# A helical minibinder on an acidic, loop-rich surface

The surface this binder covers is made mostly of loops, with small contributions from strands and helices. Aspartates and glutamates are plentiful, interspersed with aromatic rings and a few basic side chains. It belongs to a plasmid pRiA4b Orf3-like domain-containing protein from Massilia.

Target sequence: MSGIFTMVIECVGGRHFKEPYQFVLDVPVESTLGDLASYILGMLDFEDDDHLDEFYLANGTHGKKTWFTPDGEWDEDDAHVTDIRLSKIFPLPKHKKLYYFYDFGASWCFQITKQGRQTAALAANRYPCIVSETGAKPKEFGDNEDWD

The starting design is a 69-residue minibinder that presents two helices to this surface.

Starting sequence: RTLEERLKTIKDYYKSDSEYYDEQLERLEKSSSDEFSKEQYDLLKTQKKRMKKKYKKRIKKLKEEIKSQ

Predicted structure:
Amino acid sequence: MSGIFTMVIECVGGRHFKEPYQFVLDVPVESTLGDLASYILGMLDFEDDDHLDEFYLANGTHGKKTWFTPDGEWDEDDAHVTDIRLSKIFPLPKHKKLYYFYDFGASWCFQITKQGRQTAALAANRYPCIVSETGAKPKEFGDNEDWD
Amino acid sequence: RTLEERLKTIKDYYKSDSEYYDEQLERLEKSSSDEFSKEQYDLLKTQKKRMKKKYKKRIKKLKEEIKSQ
């Protein structure tokens, strides 16, 4: 039986960050961090332009970062992180939150939390699916001209 | 998009991001006389080192993929 996590994704920083933006997705628990990155970028309509990204754990947006490892050690390079499944990550260590950082120039930062308990997938639904969206989507390059 | 085009794109990003970080570090260095500015400088310098490491790794991986195609 396939399980579902409800993920709350909030934009919390970036060079062009102006105001809070949050969306909630229901995603399969078997999704990888790579899948989750794709879901986030797809929701935001950000260009697939080969920008670097990373996932990390921290106590808050400006907290000390730690990175994942497959064997319980954090890998600063995160070379294999995109294959780690959400079911292997949650629940997070105490006081830690998950962050997705996209584009070292634009510095987009998203805080990710799991809401509630795992639920059963509904046969009529396609996953991932949008549960809610709050605020205005950020513009990847700000108000258009000074990024390049 | 070919692997060669992707490699060029990543190298261009590496160059532009490196220049941006260097500009911000220079600005902080010129204004850094207090502990807050020094802390911001050190944090940005650490982030730059991580960014460069990730770019070098990504570039190396793409070069290996091109060689093996």
């Amino acid at each position: 039986m396939s399980g579902i996590f409800t993920m709350v994704i909030e934009c919390v920083g970036g060079r062009h960050f102006k105001e809070p933006y949050q969306f909630v997705l229901d995603v399969p628990v078997e999704s990888t961090l790579g899948d989750l990155a794709s879901y986030i970028l797809g929701m935001l309509d950000f260009e697939d332009d080969d920008h670097l990204d990373e996932f990390y754990l921290a106590n808050g947006t400006h907290g000390k970062k730690t990175w994942f490892t497959p064997d319980g050690e954090w890998d600063e390079d995160d070379a294999h992180v995109t294959d780690i499944r959400l079911s292997k990550i949650f629940p997070l260590p105490k006081h830690k939150k998950l962050y997705y950082f996209y584009d070292f120039g634009a510095s987009w930062c998203f805080q990710i939390t799991k809401q509630g308990r795992q639920t059963a997938a509904l046969a009529a639904n396609r996953y991932p699916c949008i549960v809610s969206e709050t605020g205005a989507k950020p513009k990847e390059f700000g108000d258009n001209e000074d990024w390049d | 998009r070919t692997l060669e085009e992707r490699l060029k794109t990543i190298k261009d990003y590496y160059k532009s991001d490196s220049e941006y970080y260097d500009e911000q570090l220079e600005r902080l260095e010129k204004s850094s006389s207090d502990e807050f500015s020094k802390e911001q400088y050190d944090l940005l310098k650490t982030q730059k080192k991580r960014m460069k490491k990730k770019y070098k790794k990504r570039i190396k991986k793409l070069k290996e993929e091109i060689k093996s195609q």

All structures and outcomes here are computed predictions, and none has been tested by experiment. Each variant is made from the running best, initially the starting design, and compared with it. Mutations always refer to the binder.

## R50→L

With R50→L, the binder is predicted to bind more weakly. The arginine, in the second helix, lies against target W67 and forms salt bridges with target E54 and D78. Leucine keeps the W67 contact and reaches target F104, but cannot pair with a carboxylate. The lost charge pairing probably outweighs the added nonpolar contact, and the mutation is dropped.

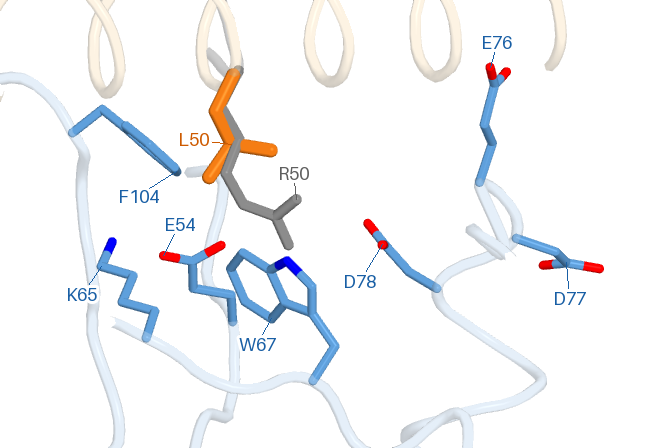
R50→L near target E54, W67, D78 and F104, with the old side chain gray, the new one orange and target residues blue. Each close-up shows one of several predicted models, with close polar atoms joined by dashes; the discussion ignores those that don't recur across predictions.

## R50→F/K53→R/K57→N/R58→I

This variant is predicted to bind far more weakly and is discarded. It has no dependable modelled placement, so only the old contacts offer clues. The mutations remove the salt bridges of binder R50 and the one between binder K57 and target D77, along with the charge of R58 beside target L52. Stripping so much positive charge from a helix facing acidic residues is a plausible cause.

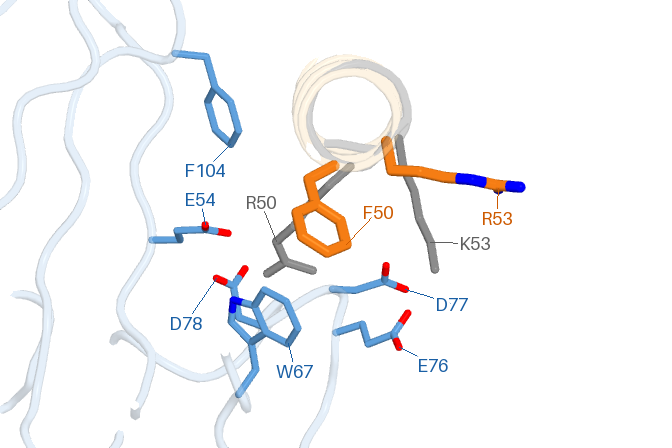
R50→F and K53→R, overlaid on the earlier pose near target E54, W67, E76 and D78.

## Y13→F

Y13→F leaves predicted binding essentially unchanged. In the first helix, tyrosine hydrogen-bonds to the backbone of target D49 and rests against D49 and H51. Phenylalanine gives up the bond but still lies along the target's D49–H51 loop, suggesting that the hydroxyl contributes little. Tyrosine stays.

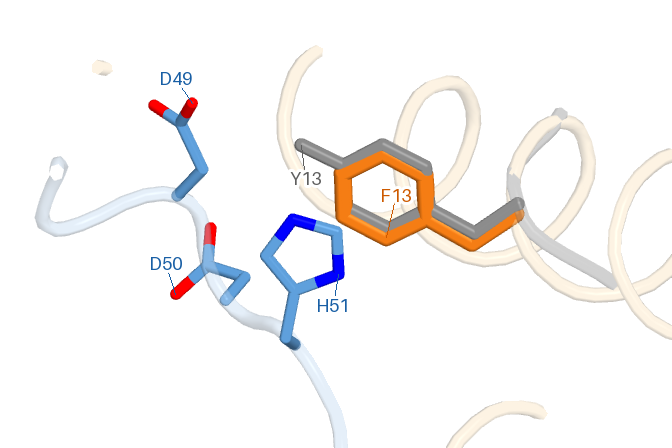
Y13→F beside target D49, D50 and H51.

## Q47→M

Tighter binding is predicted for Q47→M. Glutamine, in the second helix, hydrogen-bonds to target K65 and touches F104. Methionine trades that bond for packing against the target's W67, F101 and F104. Its flexible, nonpolar side chain appears to suit this aromatic cluster better than an amide does. The variant becomes the running best.

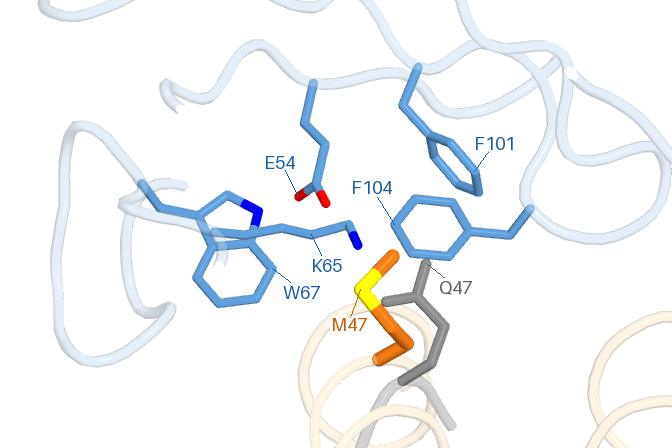
Q47→M among target K65, W67, F101 and F104.

## T46→I

The T46→I variant is expected to bind about as tightly as the running best. Threonine and isoleucine both rest on target W67, so the larger side chain finds no new partner. A salt bridge appears nearby between binder K49 and target D71, without evident benefit. The mutation is not kept.

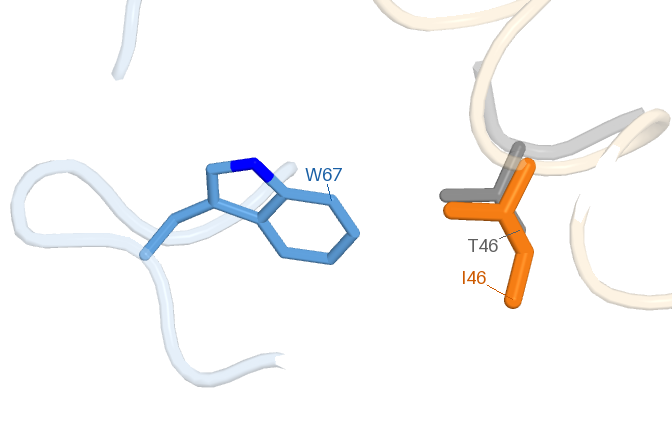
T46→I next to target W67.

## R6→H/Y13→A/R50→H/K53→R

Predicted binding is much weaker for this combination, which is rejected. No reliable complex emerges. Binder R6 and R50 normally pair with target D50 and E54, respectively, and histidine, shorter and mostly neutral, is a poor substitute in a salt bridge. Alanine also removes the ring lying against target H51. Both helices lose interacting groups, and the blame cannot be divided.

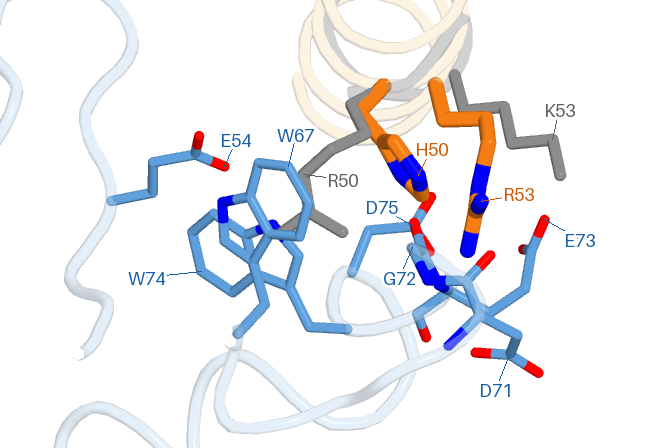
R50→H and K53→R, superimposed on the earlier pose near target E54, W67, E73 and D75.

## R6→A/I10→N/D17→F/K54→Y

These mutations are also predicted to bind far more weakly, and none is retained. The binder's position becomes uncertain. In the running best, R6 and I10 both meet target D50, while K54 lies across target L52 and F104 and pairs with E54. Replacing binder D17 removes a like charge near target D103, but any relief may be swamped by the other changes.

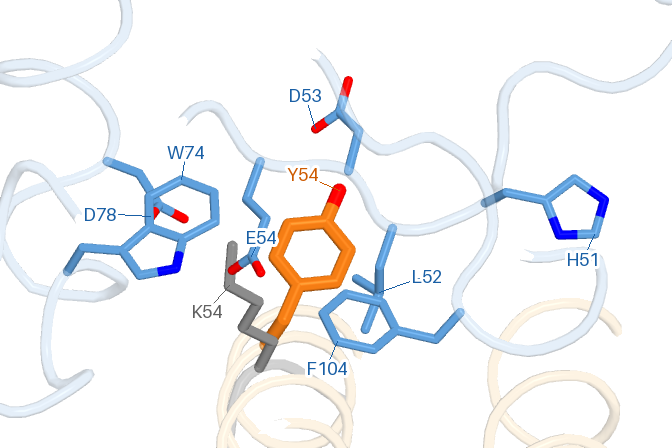
K54→Y, placed on the earlier pose among target L52, E54 and F104.

## R1→Y/D17→S/Y20→R/M47→T

Here the prediction is much weaker binding, so the running best stands. The binder adopts a different pose: threonine 47 touches target Y39, arginine 20 only grazes target Y127, and positions 1 and 17 have no lasting partner. Losing methionine's fit against the aromatic cluster may contribute, as may losing the contacts of binder R1 with target D50 and binder Y20 with target R15.

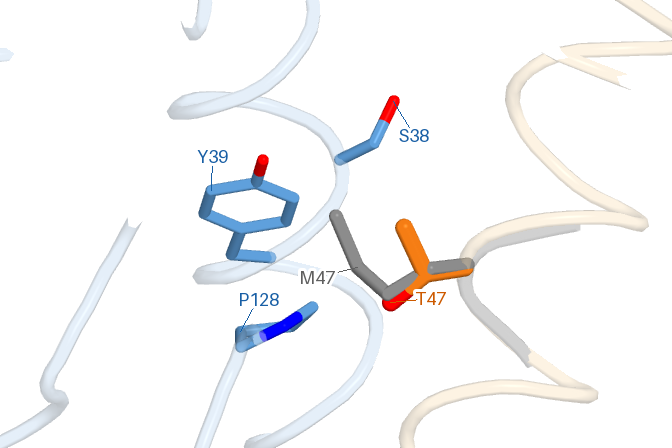
M47→T near target S38, Y39 and P128, with the old binder laid onto the new pose.

## R1→N/Y20→D/K53→R/K54→V

This set is likewise expected to bind far more weakly and is abandoned. The model settles on no trustworthy arrangement. Binder R1 and K54 can no longer pair with target D50 and E54, and an acid replaces the ring resting on target R15. The binder thus grows more negative against an acidic surface, which could explain the decline.

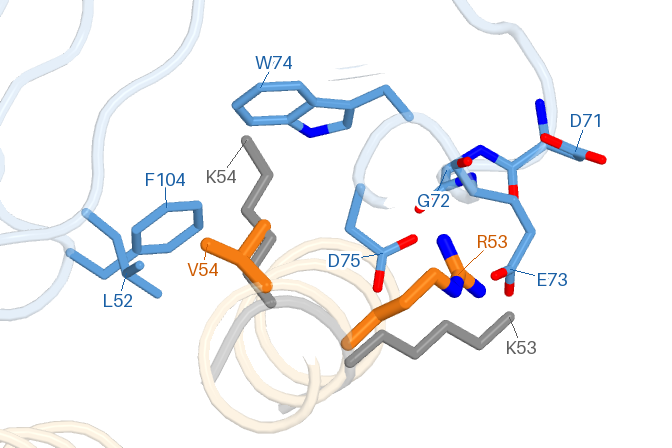
K53→R and K54→V, overlaid on the earlier pose near target L52, E73, D75 and F104.

## Y13→R/L43→E/T46→I/K61→R

Together, these mutations are predicted to bind more tightly, giving a new running best. Arginine 13 replaces tyrosine's hydrogen bond to target D48 with a salt bridge and a backbone hydrogen bond to D49, while staying against H51. In the second helix, leucine 43 simply touches target K65, whereas glutamate pairs with its charge and hydrogen-bonds to target H62 and the G63 backbone.

Isoleucine 46, neutral when tried alone, remains on target W67, and arginine 61 just brushes target D77. Charge matching at positions 13 and 43 is an attractive explanation, although this variant cannot separate the contributions.

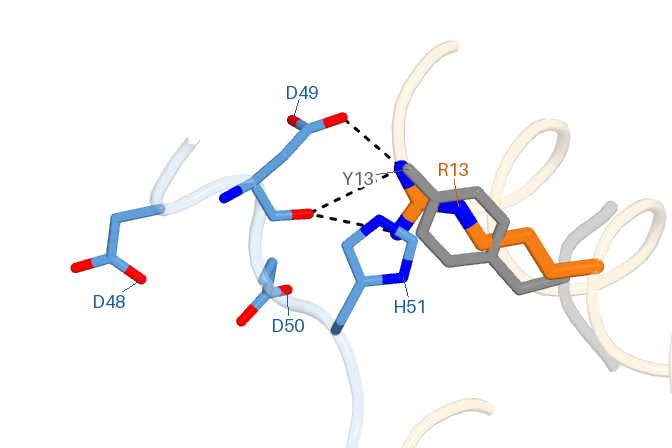
Y13→R beside target D48, D49, D50 and H51.

## R13→Y/D17→I/M47→N/R58→N

A large drop in predicted binding follows these mutations, which are discarded. With no credible pose to inspect, the cause must be inferred. Binder R13 and R58 give up salt bridges to target D49 and D50, and D17 its hydrogen bond to the target's G105 backbone. A short, polar asparagine also replaces methionine at the aromatic cluster.

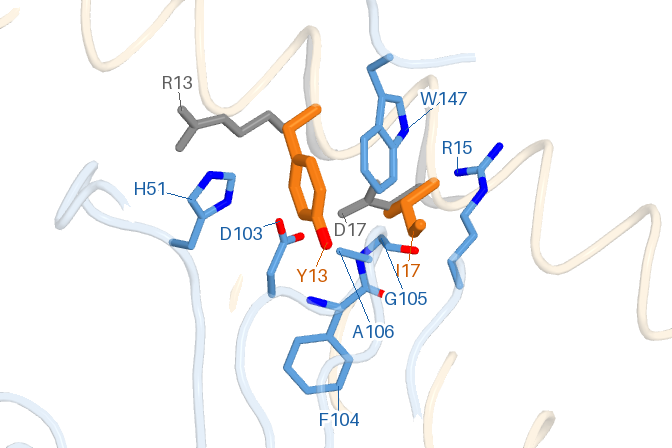
R13→Y and D17→I, superimposed on the earlier pose near target H51, D103 and G105.

## R13→Y

On its own, the reversion R13→Y is predicted to bind more weakly. Tyrosine hydrogen-bonds to target D48 and lies against D50 and H51, but the salt bridge to D49 is gone. Binder E43, on the other helix, also loses its hold on target H62 and G63. This isolates a benefit from arginine, probably through its charge and perhaps through how it seats the binder. R13 stays.

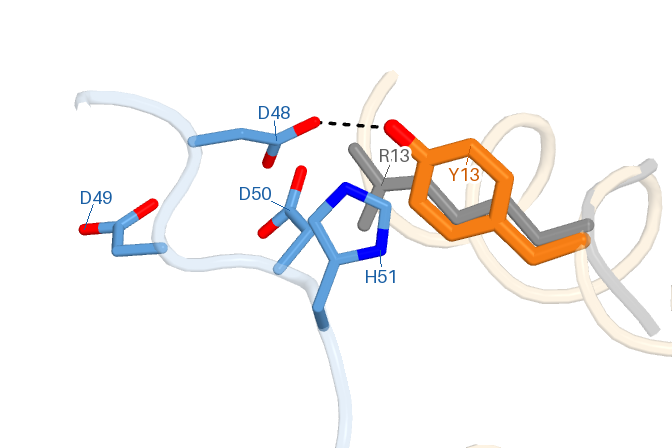
R13→Y alongside target D48, D49, D50 and H51.

## M47→L/R50→K/K54→L/R58→K

Weaker binding is predicted for this variant, and it is set aside. Leucine 47 still meets the aromatic cluster but loses target K65. Lysine 50 forms its salt bridge with target D71 instead of E54. Leucine 54 keeps the lysine's packing partners, and lysine 58 still pairs with target D50. With so much preserved, the contacts offer no clear explanation.

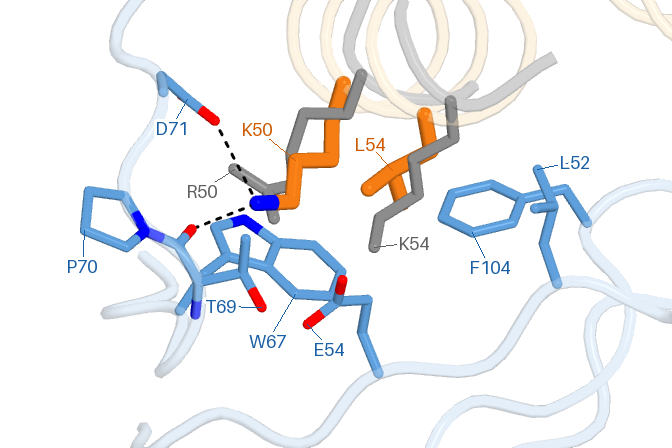
R50→K and K54→L near target L52, E54, W67, D71 and F104.

## D12→S

D12→S makes no appreciable difference to predicted binding. Neither side chain at this first-helix position keeps contact with the target, which may be why removing a negative charge achieves nothing here. Aspartate is retained.

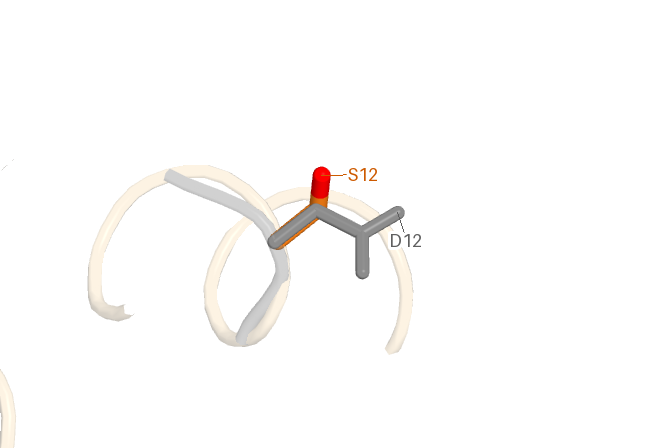
D12→S, with no target residue close enough to be drawn.

## K11→L/R13→Y/M47→Q/R61→L

The binder carrying these mutations is predicted to bind far more weakly, and the running best is unchanged. Tyrosine 13 loses the salt bridge to target D49. Glutamine 47 regains its hydrogen bond to target K65 but leaves W67 and F101, and binder E43 parts from target H62 and G63. Neither new leucine holds a contact. Undoing two individually favorable substitutions probably accounts for much of the loss.

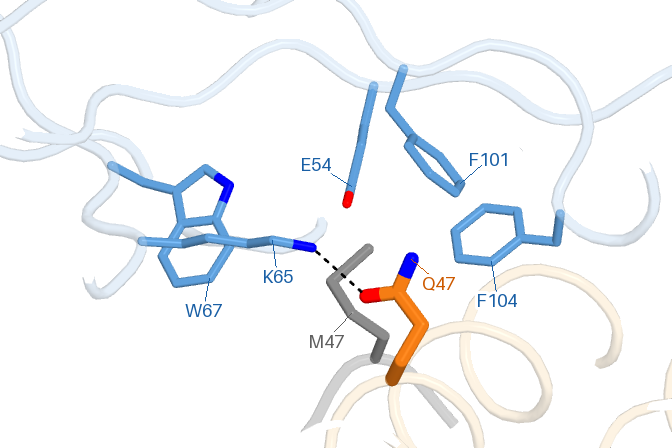
M47→Q among target K65, W67, F101 and F104.

## S33→G/F36→Y/E39→I/K54→M

This variant is predicted to bind more tightly and becomes the running best. Binder positions 33 and 36 stay clear of the target before and after. Isoleucine 39 reaches target H62, where glutamate had no steady contact. Methionine 54 keeps the lysine's packing on target E54 and F104 but leaves L52, while binder R50 settles against E54 and F104 too. Better nonpolar packing may be responsible, though no single mutation can be credited.

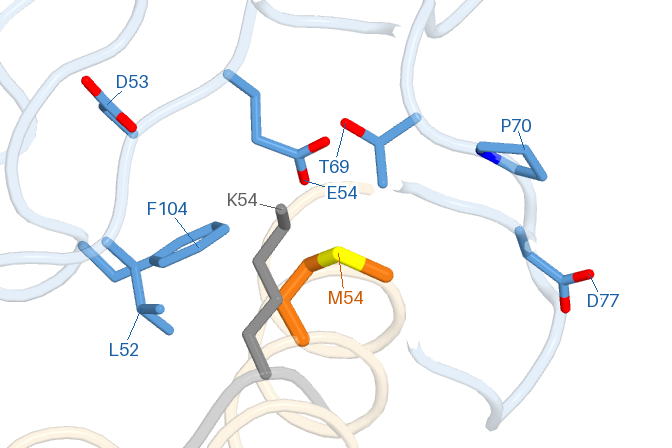
K54→M near target L52, E54 and F104.

## The resulting design

The best design overall carries Y13→R/S33→G/F36→Y/E39→I/L43→E/T46→I/Q47→M/K54→M/K61→R. It is predicted to bind far more tightly than the starting design, with a well-defined modelled interface.

Final sequence: RTLEERLKTIKDRYKSDSEYYDEQLERLEKSSGDEYSKIQYDELKIMKKRMKKMYKKRIKRLKEEIKSQ

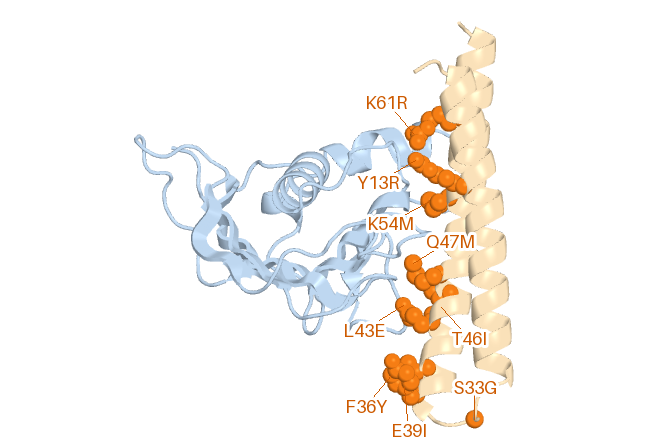
The final complex, with the target pale blue, the binder pale orange and side chains that differ from the start shown as orange spheres.

## What this target wants from a binder

The predictions favor a nonpolar center surrounded by matched charges. The firmest evidence, from single mutations, supports methionine at binder position 47 against target W67, F101 and F104, arginine at 13 beside target D49, and arginine at 50, spanning target W67 and E54.

Other preferences rest on combined mutations or modelled contacts. Binder Y21, M51 and M54 help cover target F104, I39 meets target H62, and E43 complements target K65. Basic side chains at binder positions 1, 6 and 58 face target D49 and D50, while those at 53, 57, 60 and 61 line the target's acidic stretch from D71 to D78.

The predictions argue against replacing R50 with leucine, putting short polar residues at position 47, or removing several salt bridges at once. Extra bulk at position 46 and removal of the charge at 12 bring no expected gain. Positive charge appears most useful where it reaches a target carboxylate, and nonpolar bulk where it fits the aromatic cluster without sacrificing such a pairing.